Changing a minibinder against phosphoglycolate phosphatase

The target was phosphoglycolate phosphatase from Lachnospiraceae.

Target sequence: MRYTHMFFDLDGTLTQSEFGIIKAASYALSKFGIEEPDRAKLLRFIGPPLYYSFDKYYGVPQARLDEAVDYFREKYDNEGYKDAPVFDGMMQVLADLKKAGADLTIVTSKPEYMADKVVKHSGLDEHFMRIVGPDMEMTSPDKADLIRRAILVTGADPVQAVMVGDRHYDIDGAVRAGVDSIGVLYGYGTEDELRKAGATYLAETVHDIYRIVTEA

Starting binder: MRRMSEFSSNLEANLQYALDFVDAGLATEEDIREYFKEVYDRAGDNEEEKEIVKWMLEVTLARLARR

Predicted complex (target, then binder):
């Protein structure tokens, strides 16, 4: 086993969160009389702040942006967050990594209490020892800060830790925190962004995560 | 406060963090500009993301000015 401690991002790395996001976006838009049947256009809600997406993609007036965001959050917080299936094969990979001796931590910019609900609903709490995310108001969501906190909480040697993520934020955060990284290509980021951020490894499939840390 | 949203993206989290500091009276214009410069630089050559971060800066500065 190459690493003793593995840090995983949640959305786009462990869970396919786009389904719940699209559902909430469609719901909110319908309250403004906007029907958006094009899935590709709805996927633009993944990444930007909600205010930006409603303003720039759909022209919701400034005075009504709070209303749009409230509708989105109403649907997402009550229902949509549950529509985030774990990537196929991931539960088995996590089980195999634990059997190989890895300590598994979720490291996410999502507030910890919200991440806890997703993790418990999906069954990921069976495999992960803890969640590290913003846990109080005005806690930094920066991935380097969160990774440093995961190192502190676990007592990991940084050279024996690896960050697994799907976006440049995960990779750049790992670089700034002094840990290796695995950029996953099955998530929401591009191969180009992950390489340019300095990913140590790239995983094309969920199983490649296991292969990289047991064979490298 | 009623901020019980399950939704969060990296840019949403960065925006909310900055706005929380402004609302608490804990950030200057210089703090906000410095914070978003770091977020902007981390976007690398992703021009769309850079445009989003510029928008986030403008929104945050406008909120600061209304205090």
């Amino acid at each position: 086993m190459r690493y003793t401690h593995m840090f995983f991002d949640l959305d786009g790395t462990l869970t396919q969160s786009e389904f719940g996001i699209i559902k909430a976006a469609s719901y909110a838009l319908s309250k403004f009389g906007i029907e958006e049947p094009d899935r590709a256009k709805l996927l633009r809600f993944i990444g930007p702040p909600l205010y930006y997406s409603f303003d720039k993609y759909y022209g919701v007036p400034q005075a009504r942006l709070d209303e749009a965001v409230d509708y989105f959050r109403e649907k997402y917080d009550n229902e949509g967050y549950k529509d985030a299936p774990v990537f196929d094969g991931m539960m088995q990979v996590l089980a195999d990594l634990k059997k190989a001796g890895a300590d598994l931590t979720i490291v996410t910019s999502k507030p910890e209490y919200m991440a806890d609900k997703v993790v418990k609903h999906s069954g990921l709490d069976e495999h992960f020892m803890r969640i590290v995310g913003p846990d109080m108001e005005m806690t930094s969501p920066d991935k380097a800060d969160l990774i440093r906190r995961a190192i502190l909480v676990t007592g990991a040697d940084p050279v024996q830790a690896v960050m697994v993520g799907d976006r440049h934020y995960d990779i750049d955060g790992a670089v700034r925190a002094g840990v290796d990284s695995i950029g996953v290509l099955y998530g929401y980021g591009t191969e180009d962004e992950l390489r340019k951020a300095g990913a140590t490894y790239l995983a094309e499939t969920v199983h490649d995560i296991y292969r990289i840390v047991t064979e490298a | 406060m009623r901020r019980m949203s399950e939704f969060s993206s990296n840019l949403e989290a960065n925006l909310q963090y900055a706005l929380d500091f402004v609302d608490a009276g804990l950030a200057t214009e210089e703090d906000i500009r410095e914070y978003f410069k770091e977020v902007y630089d981390r976007a690398g050559d992703n021009e769309e993301e850079k445009e989003i971060v510029k928008w986030m800066l403008e929104v945050t500065l406008a909120r600061l000015a209304r205090r």

All structures and binding outcomes here were predicted by computation, and none came from an experiment.

The first variant put glycine in place of Ser5 and serine in place of Glu6, in the binder's opening loop. Ser5 had rested against the target's Arg73, while Glu6 had lain along target Tyr76 and Met114 and formed a salt bridge with Lys117. The pair was predicted to be beneficial, and this variant became the parent. Both new residues only grazed the target, so contacts did not explain the gain, though smaller residues may have let the loop settle more easily.

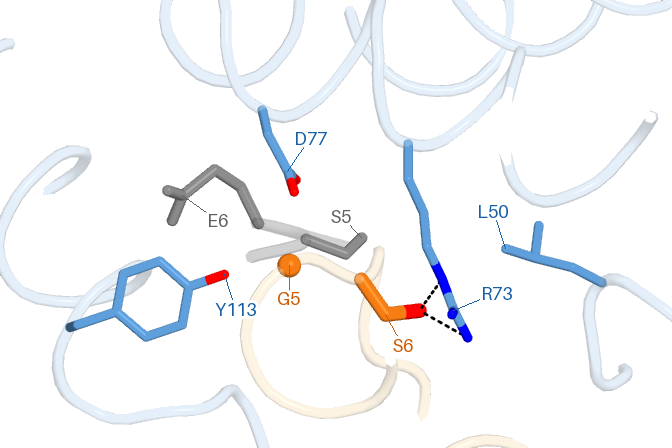
Glycine in place of Ser5 and serine in place of Glu6 near target Arg73, Asp77 and Tyr113, with old side chains gray, new ones orange and target residues blue. These views use one predicted model apiece and draw its polar contacts as dashes; some don't hold up in repeat predictions, and the text doesn't count them.

Next came lysine in place of Leu15 and tyrosine in place of Asp20, both in the first helix. Leu15 had leaned on the target's Pro49, and Asp20 had brushed its Met138. A large loss was predicted. The new residues met those same partners, but binder Leu26 left Met138. A charge beside the nonpolar proline may have been costly, although the tyrosine could also have been responsible.

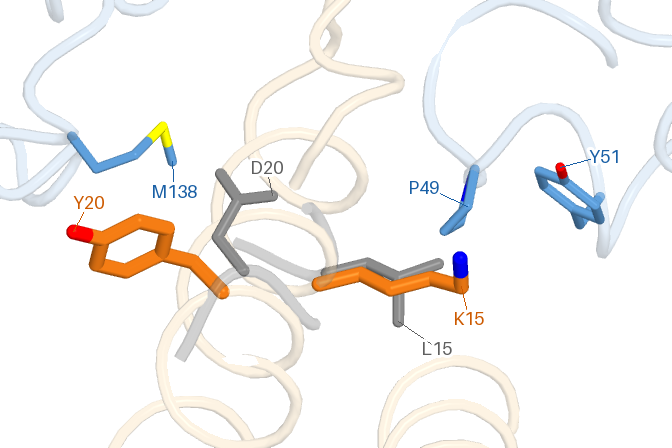
Lysine in place of Leu15 and tyrosine in place of Asp20, with target Pro49, Tyr51 and Met138.

Glutamate was then tried in place of Ser9, a loop residue that had hydrogen-bonded to the backbone of target Gly47. This was computed to be strongly unfavorable. The glutamate paired with target Lys110 but approached the like-charged Asp11, and the binder moved. The spot probably suited a small, uncharged side chain able to bond with backbone.

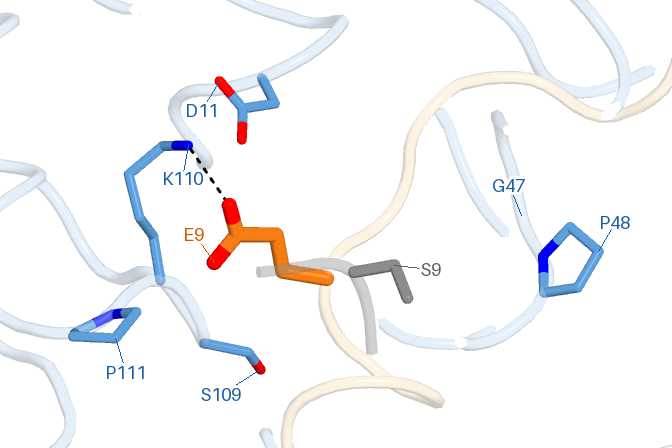
Glutamate in place of Ser9, with target Asp11, Gly47 and Lys110.

Another variant had proline in place of Asn10 and methionine in place of Phe21, first-helix residues that had touched the target's Tyr169 and Met138, respectively. The changes were predicted to be neutral, and the parent stayed. Both contacts survived, suggesting some tolerance at these positions.

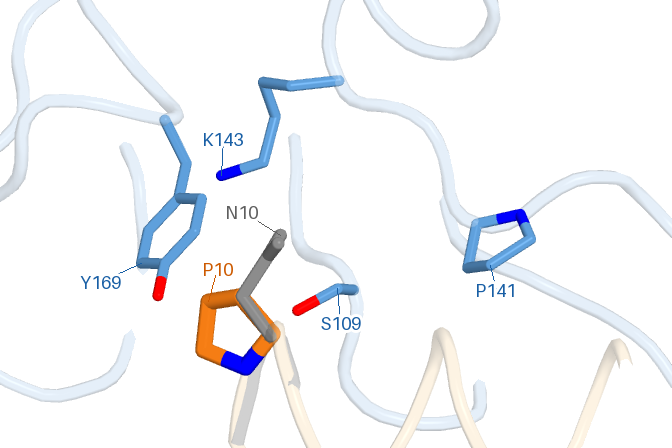
Proline in place of Asn10, with target Pro141, Lys143 and Tyr169.

Asparagine in place of Arg2 came with isoleucine in place of Leu15 and alanine in place of Asp45. Arg2 had skimmed the target's Arg73, Leu15 had met its Pro49, and Asp45, in a loop, had formed a salt bridge with its Lys196. The variant was expected to be a weaker binder. The first two contacts persisted, while alanine hardly reached Lys196. The missing charge pair was a plausible cause, though it was not tested alone.

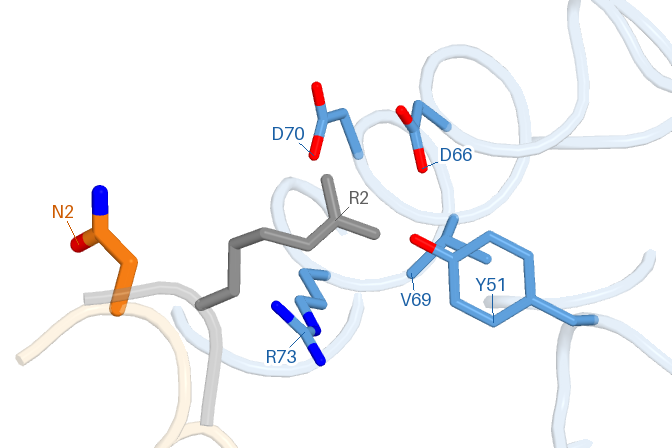
Asparagine in place of Arg2, with target Asp66, Asp70 and Arg73.

Two aromatic residues were changed together, with methionine in place of Tyr17 and valine in place of Trp55. From the first helix, Tyr17 had covered the target loop from Met138 to Pro141; from the third, Trp55 had sat against target Tyr51 and Tyr52. The changes were expected to reduce affinity sharply. No reliable bound arrangement emerged, perhaps because smaller side chains could not cover the same surfaces as the broad rings.

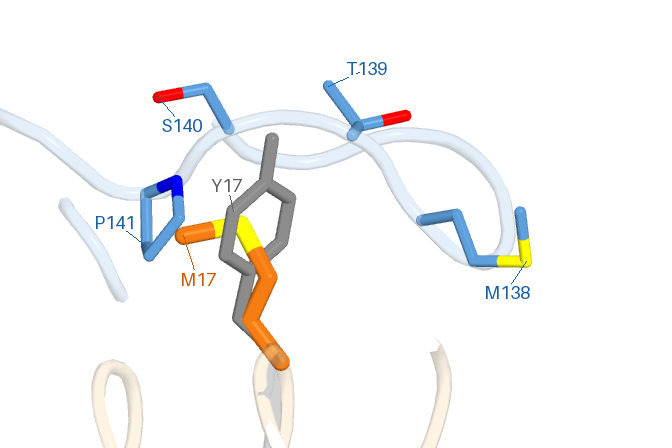
Methionine in place of Tyr17, overlaid on the parent's pose, with target Met138 through Pro141.

Arginine in place of Tyr17 was paired with phenylalanine in place of Met4. Tyr17 had spanned that same target loop, while Met4 had touched target Pro111 and bonded through its backbone to Tyr113. The prediction was a large loss. The binder repositioned, leaving the arginine against only target Pro141 and the phenylalanine in faint contact elsewhere. Either change could have loosened its hold.

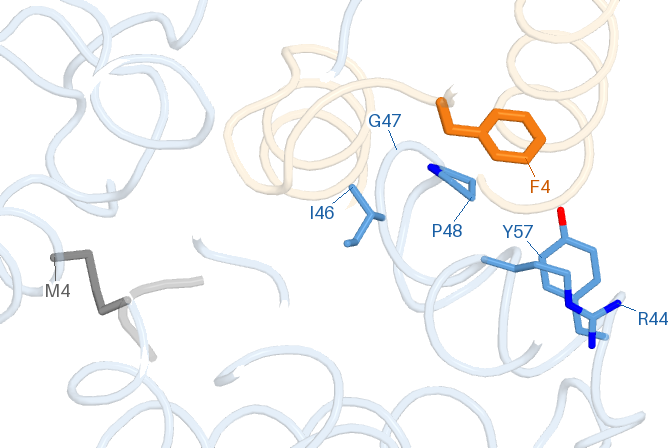
Phenylalanine in place of Met4, with target Arg44, Ile46 and Tyr57.

The next change was glutamate in place of Ile52, which had nestled from the third helix against the target's Pro48, Pro49 and Tyr52. It was predicted to be highly deleterious. The complex could not be modelled with confidence, probably because this nonpolar patch offered nothing to compensate a buried charge.

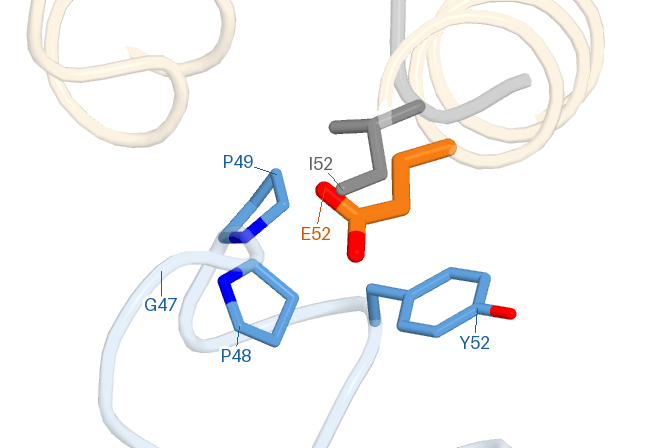
Glutamate in place of Ile52, with target Pro48, Pro49 and Tyr52.

Nearby, valine went in place of Glu49, which had made a salt bridge with target Arg167 and hydrogen bonds with His168 and Tyr169. The result was expected to be a much weaker binder. Valine found no lasting partner, and the binder slid, pulling its Phe7 off target Ile21 and Leu50. The acid's polar network had apparently helped to position the whole binder.

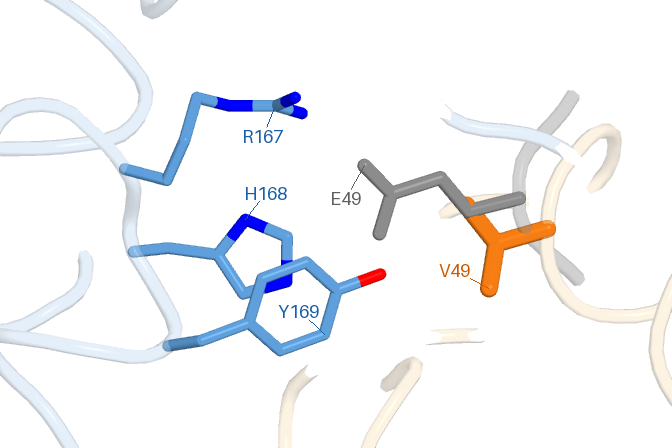
Valine in place of Glu49, with target Arg167, His168 and Tyr169.

One variant reversed three charges, with glutamate in place of both Arg2 and Arg3, and arginine in place of Glu48. The two arginines had lightly touched target Arg73, and Glu48, in the third helix, had hydrogen-bonded to target Tyr57. The combination was computed to be unfavorable. Arg48 kept that bond, but neither glutamate held the target and the binder sat differently. The altered charge may have disturbed docking, though no single change could be blamed.

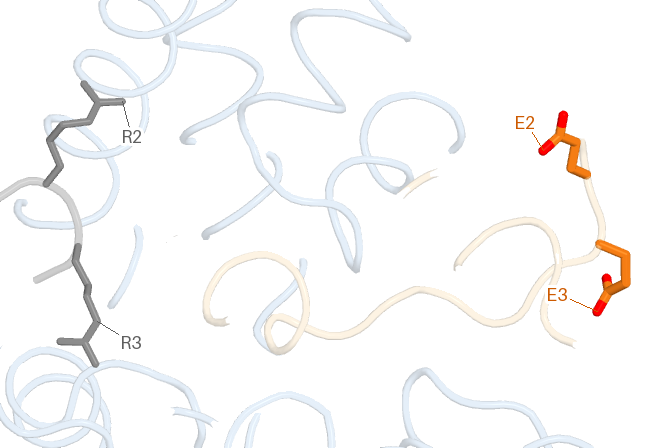
Glutamate in place of Arg2 and Arg3, with no target residue near enough to draw.

Arginine was also tried in place of Phe7, a loop residue that had tucked against the target's Ile21, Leu50 and Phe72. This was expected to reduce affinity. The arginine lay against target Gly47 instead, displacing Ser9's contact there and leaving a hydrophobic cluster that presumably preferred a nonpolar partner.

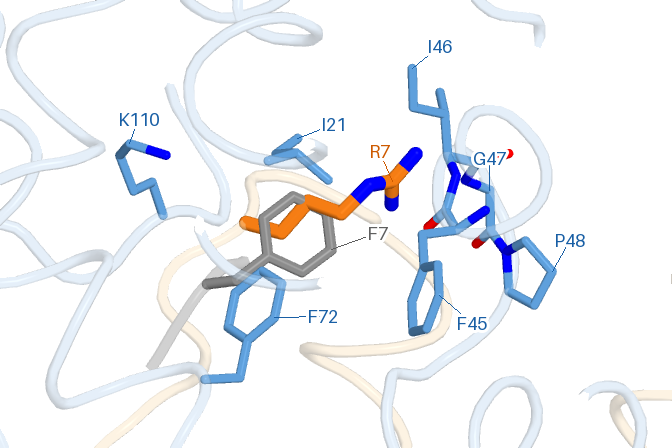
Arginine in place of Phe7, with target Ile21, Gly47 and Phe72.

Lysine in place of Arg2 altered a residue with only a glancing contact to target Arg73. Predicted affinity was essentially unchanged, and the parent was kept. The lysine just reached target Glu137, consistent with a conservative swap at the edge of the interface.

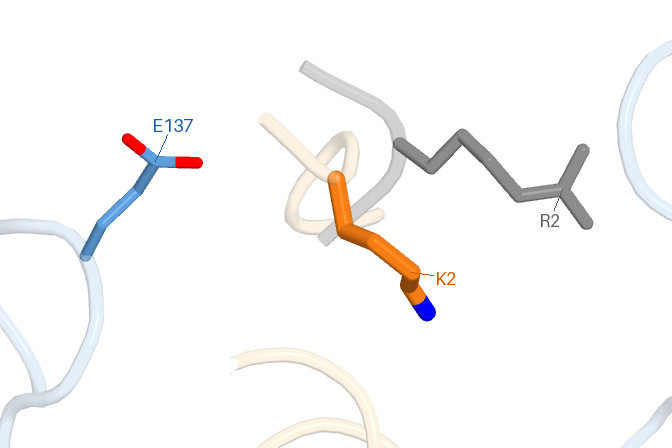
Lysine in place of Arg2, with target Glu137.

The following variant combined glutamate in place of Arg2, arginine in place of Gln16 and arginine in place of Glu49. Arg2 and Gln16 had grazed target Arg73, while Glu49 had bonded to target Arg167, His168 and Tyr169. It was computed to be very unfavorable. Glu2 and Arg16 made no stable contact, Arg49 merely brushed target His168, and the binder moved. As with valine, losing the acid at position 49 was the likeliest cause.

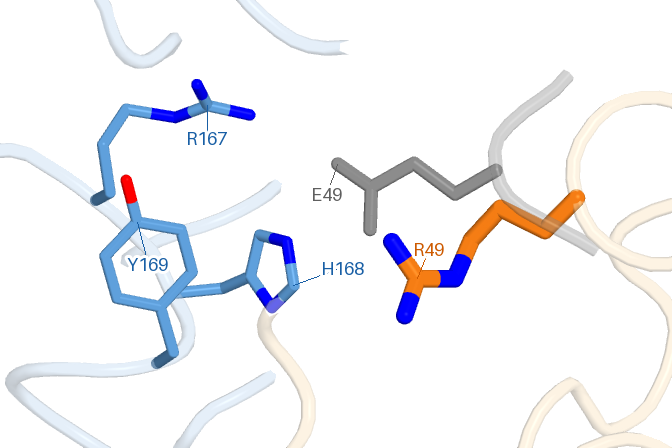
Arginine in place of Glu49, with target Arg167, His168 and Tyr169.

Then came tyrosine in place of Arg2, valine in place of Ser8 and aspartate in place of Glu12. Arg2 had skimmed target Arg73, and Ser8, in the loop, had touched target Lys110. Glu12, in the first helix, had paired with Arg73 and bonded to the backbone of target Leu50. These changes were expected to enhance affinity and were carried forward. Val8 took over the target's Ile21, Leu50 and Phe72, while binder Phe7 moved to target Arg73 and Lys110. Tyr2 reached target Met138, and Asp12 kept the backbone bond without the salt bridge. Having both Phe7 and Val8 engaged may have helped, but the three changes were never separated.

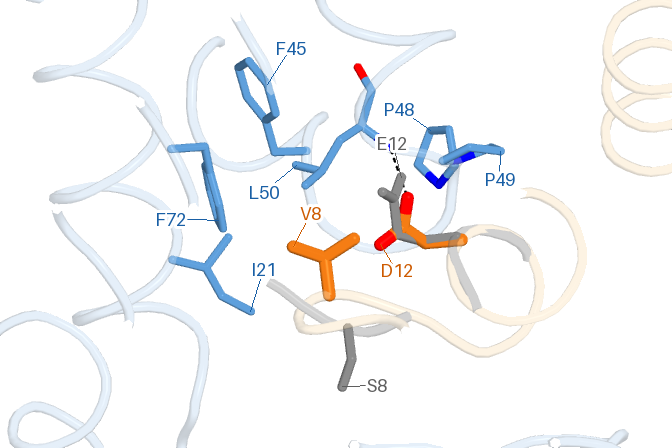
Valine in place of Ser8 and aspartate in place of Glu12, with target Ile21, Pro49, Leu50 and Phe72.

On this parent, tyrosine went in place of Val59, a third-helix residue that had scarcely reached target Gln62. A gain was predicted, making this variant the new parent. The ring lay against target Tyr51, Gln62 and Leu65, and binder Trp55 also met Leu65. The larger side chain probably filled space that valine had left open.

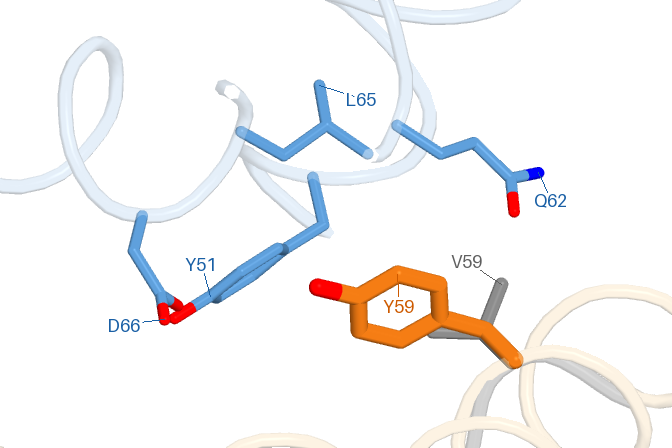
Tyrosine in place of Val59, with target Tyr51, Gln62 and Leu65.

A further variant had tyrosine in place of Phe7, aspartate in place of Asn10 and phenylalanine in place of Tyr59. Phe7 had contacted target Arg73, Tyr76, Pro111 and Met114; Asn10, target Tyr169; and Tyr59, the patch around target Leu65. The set was predicted to be neutral and was not kept. Tyr7 added hydrogen bonds to target Asp77 and Tyr113, while Asp10 paired with target Lys143 but neared Asp170, so benefits and costs may have cancelled. Phe59 kept the tyrosine's partners, suggesting that the ring mattered more than the hydroxyl.

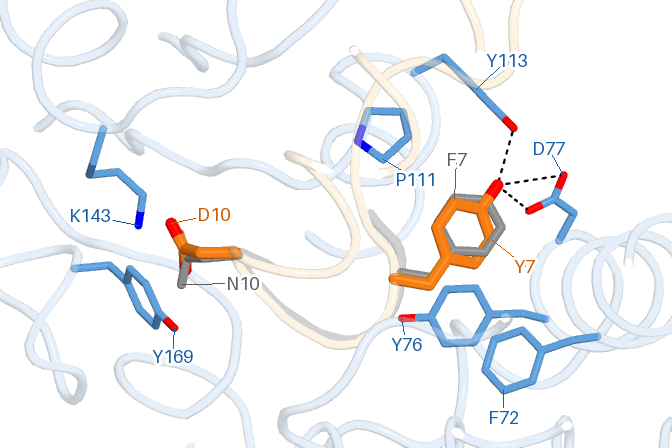
Tyrosine in place of Phe7 and aspartate in place of Asn10, with target Asp77, Tyr113, Lys143 and Tyr169.

Aspartate in place of Glu48 shortened a side chain that by then only brushed target Tyr57. Neither gain nor loss was predicted, so the parent stood. The aspartate had no consistent partner, implying that the contact had contributed little.

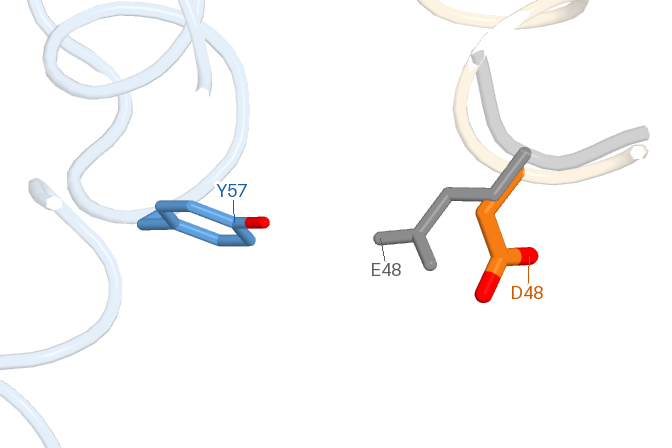
Aspartate in place of Glu48, with target Tyr57.

Tryptophan in place of Leu11 was tested with valine in place of Tyr17. Leu11 had sat in the first helix against target Pro49 and Tyr169, and Tyr17 had covered target Met138 through Pro141. The pair was predicted to be deleterious. Trp11 retained only Pro49 and Val17 only Pro141, while binder Glu49 lost its bond to target Tyr169. Tryptophan may have been too bulky, valine too small, or both.

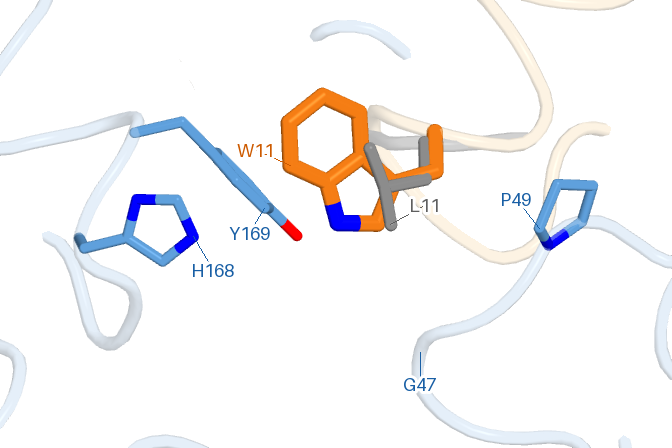
Tryptophan in place of Leu11, with target Pro49, His168 and Tyr169.

The best design overall was the variant that introduced Tyr59, which also carried Tyr2, Gly5, Ser6, Val8 and Asp12. It was expected to be a much stronger binder than the start, and its interface was modelled with confidence.

Final binder: MYRMGSFVSNLDANLQYALDFVDAGLATEEDIREYFKEVYDRAGDNEEEKEIVKWMLEYTLARLARR

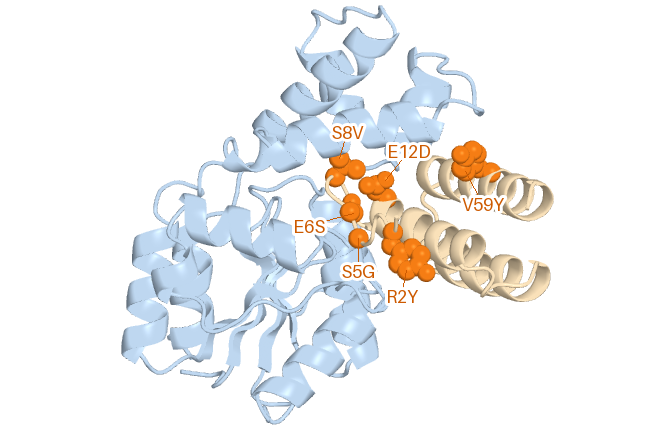
The final complex, with the target pale blue, the binder pale orange and side chains that differ from the start as orange spheres.

The predictions favored nonpolar cover for the target's Pro48, Pro49, Tyr51 and Tyr52, supplied by binder Leu11, Leu15, Ile52 and Trp55 and extended by an aromatic ring at position 59. They also favored a hydrophobic residue against target Ile21, Leu50 and Phe72, finally Val8, with an aromatic neighbor at position 7. Tyr17 appeared to suit the target's Met138 loop, since every variant replacing it fared worse, though always alongside another change.

Among polar residues, the predictions favored an acid at binder position 49 facing target Arg167, and a small, uncharged serine at position 9 bonding to target backbone. They argued against removing that acid, putting charges at binder positions 7, 9 or 52 and, less certainly, giving up the rings at 17 and 55.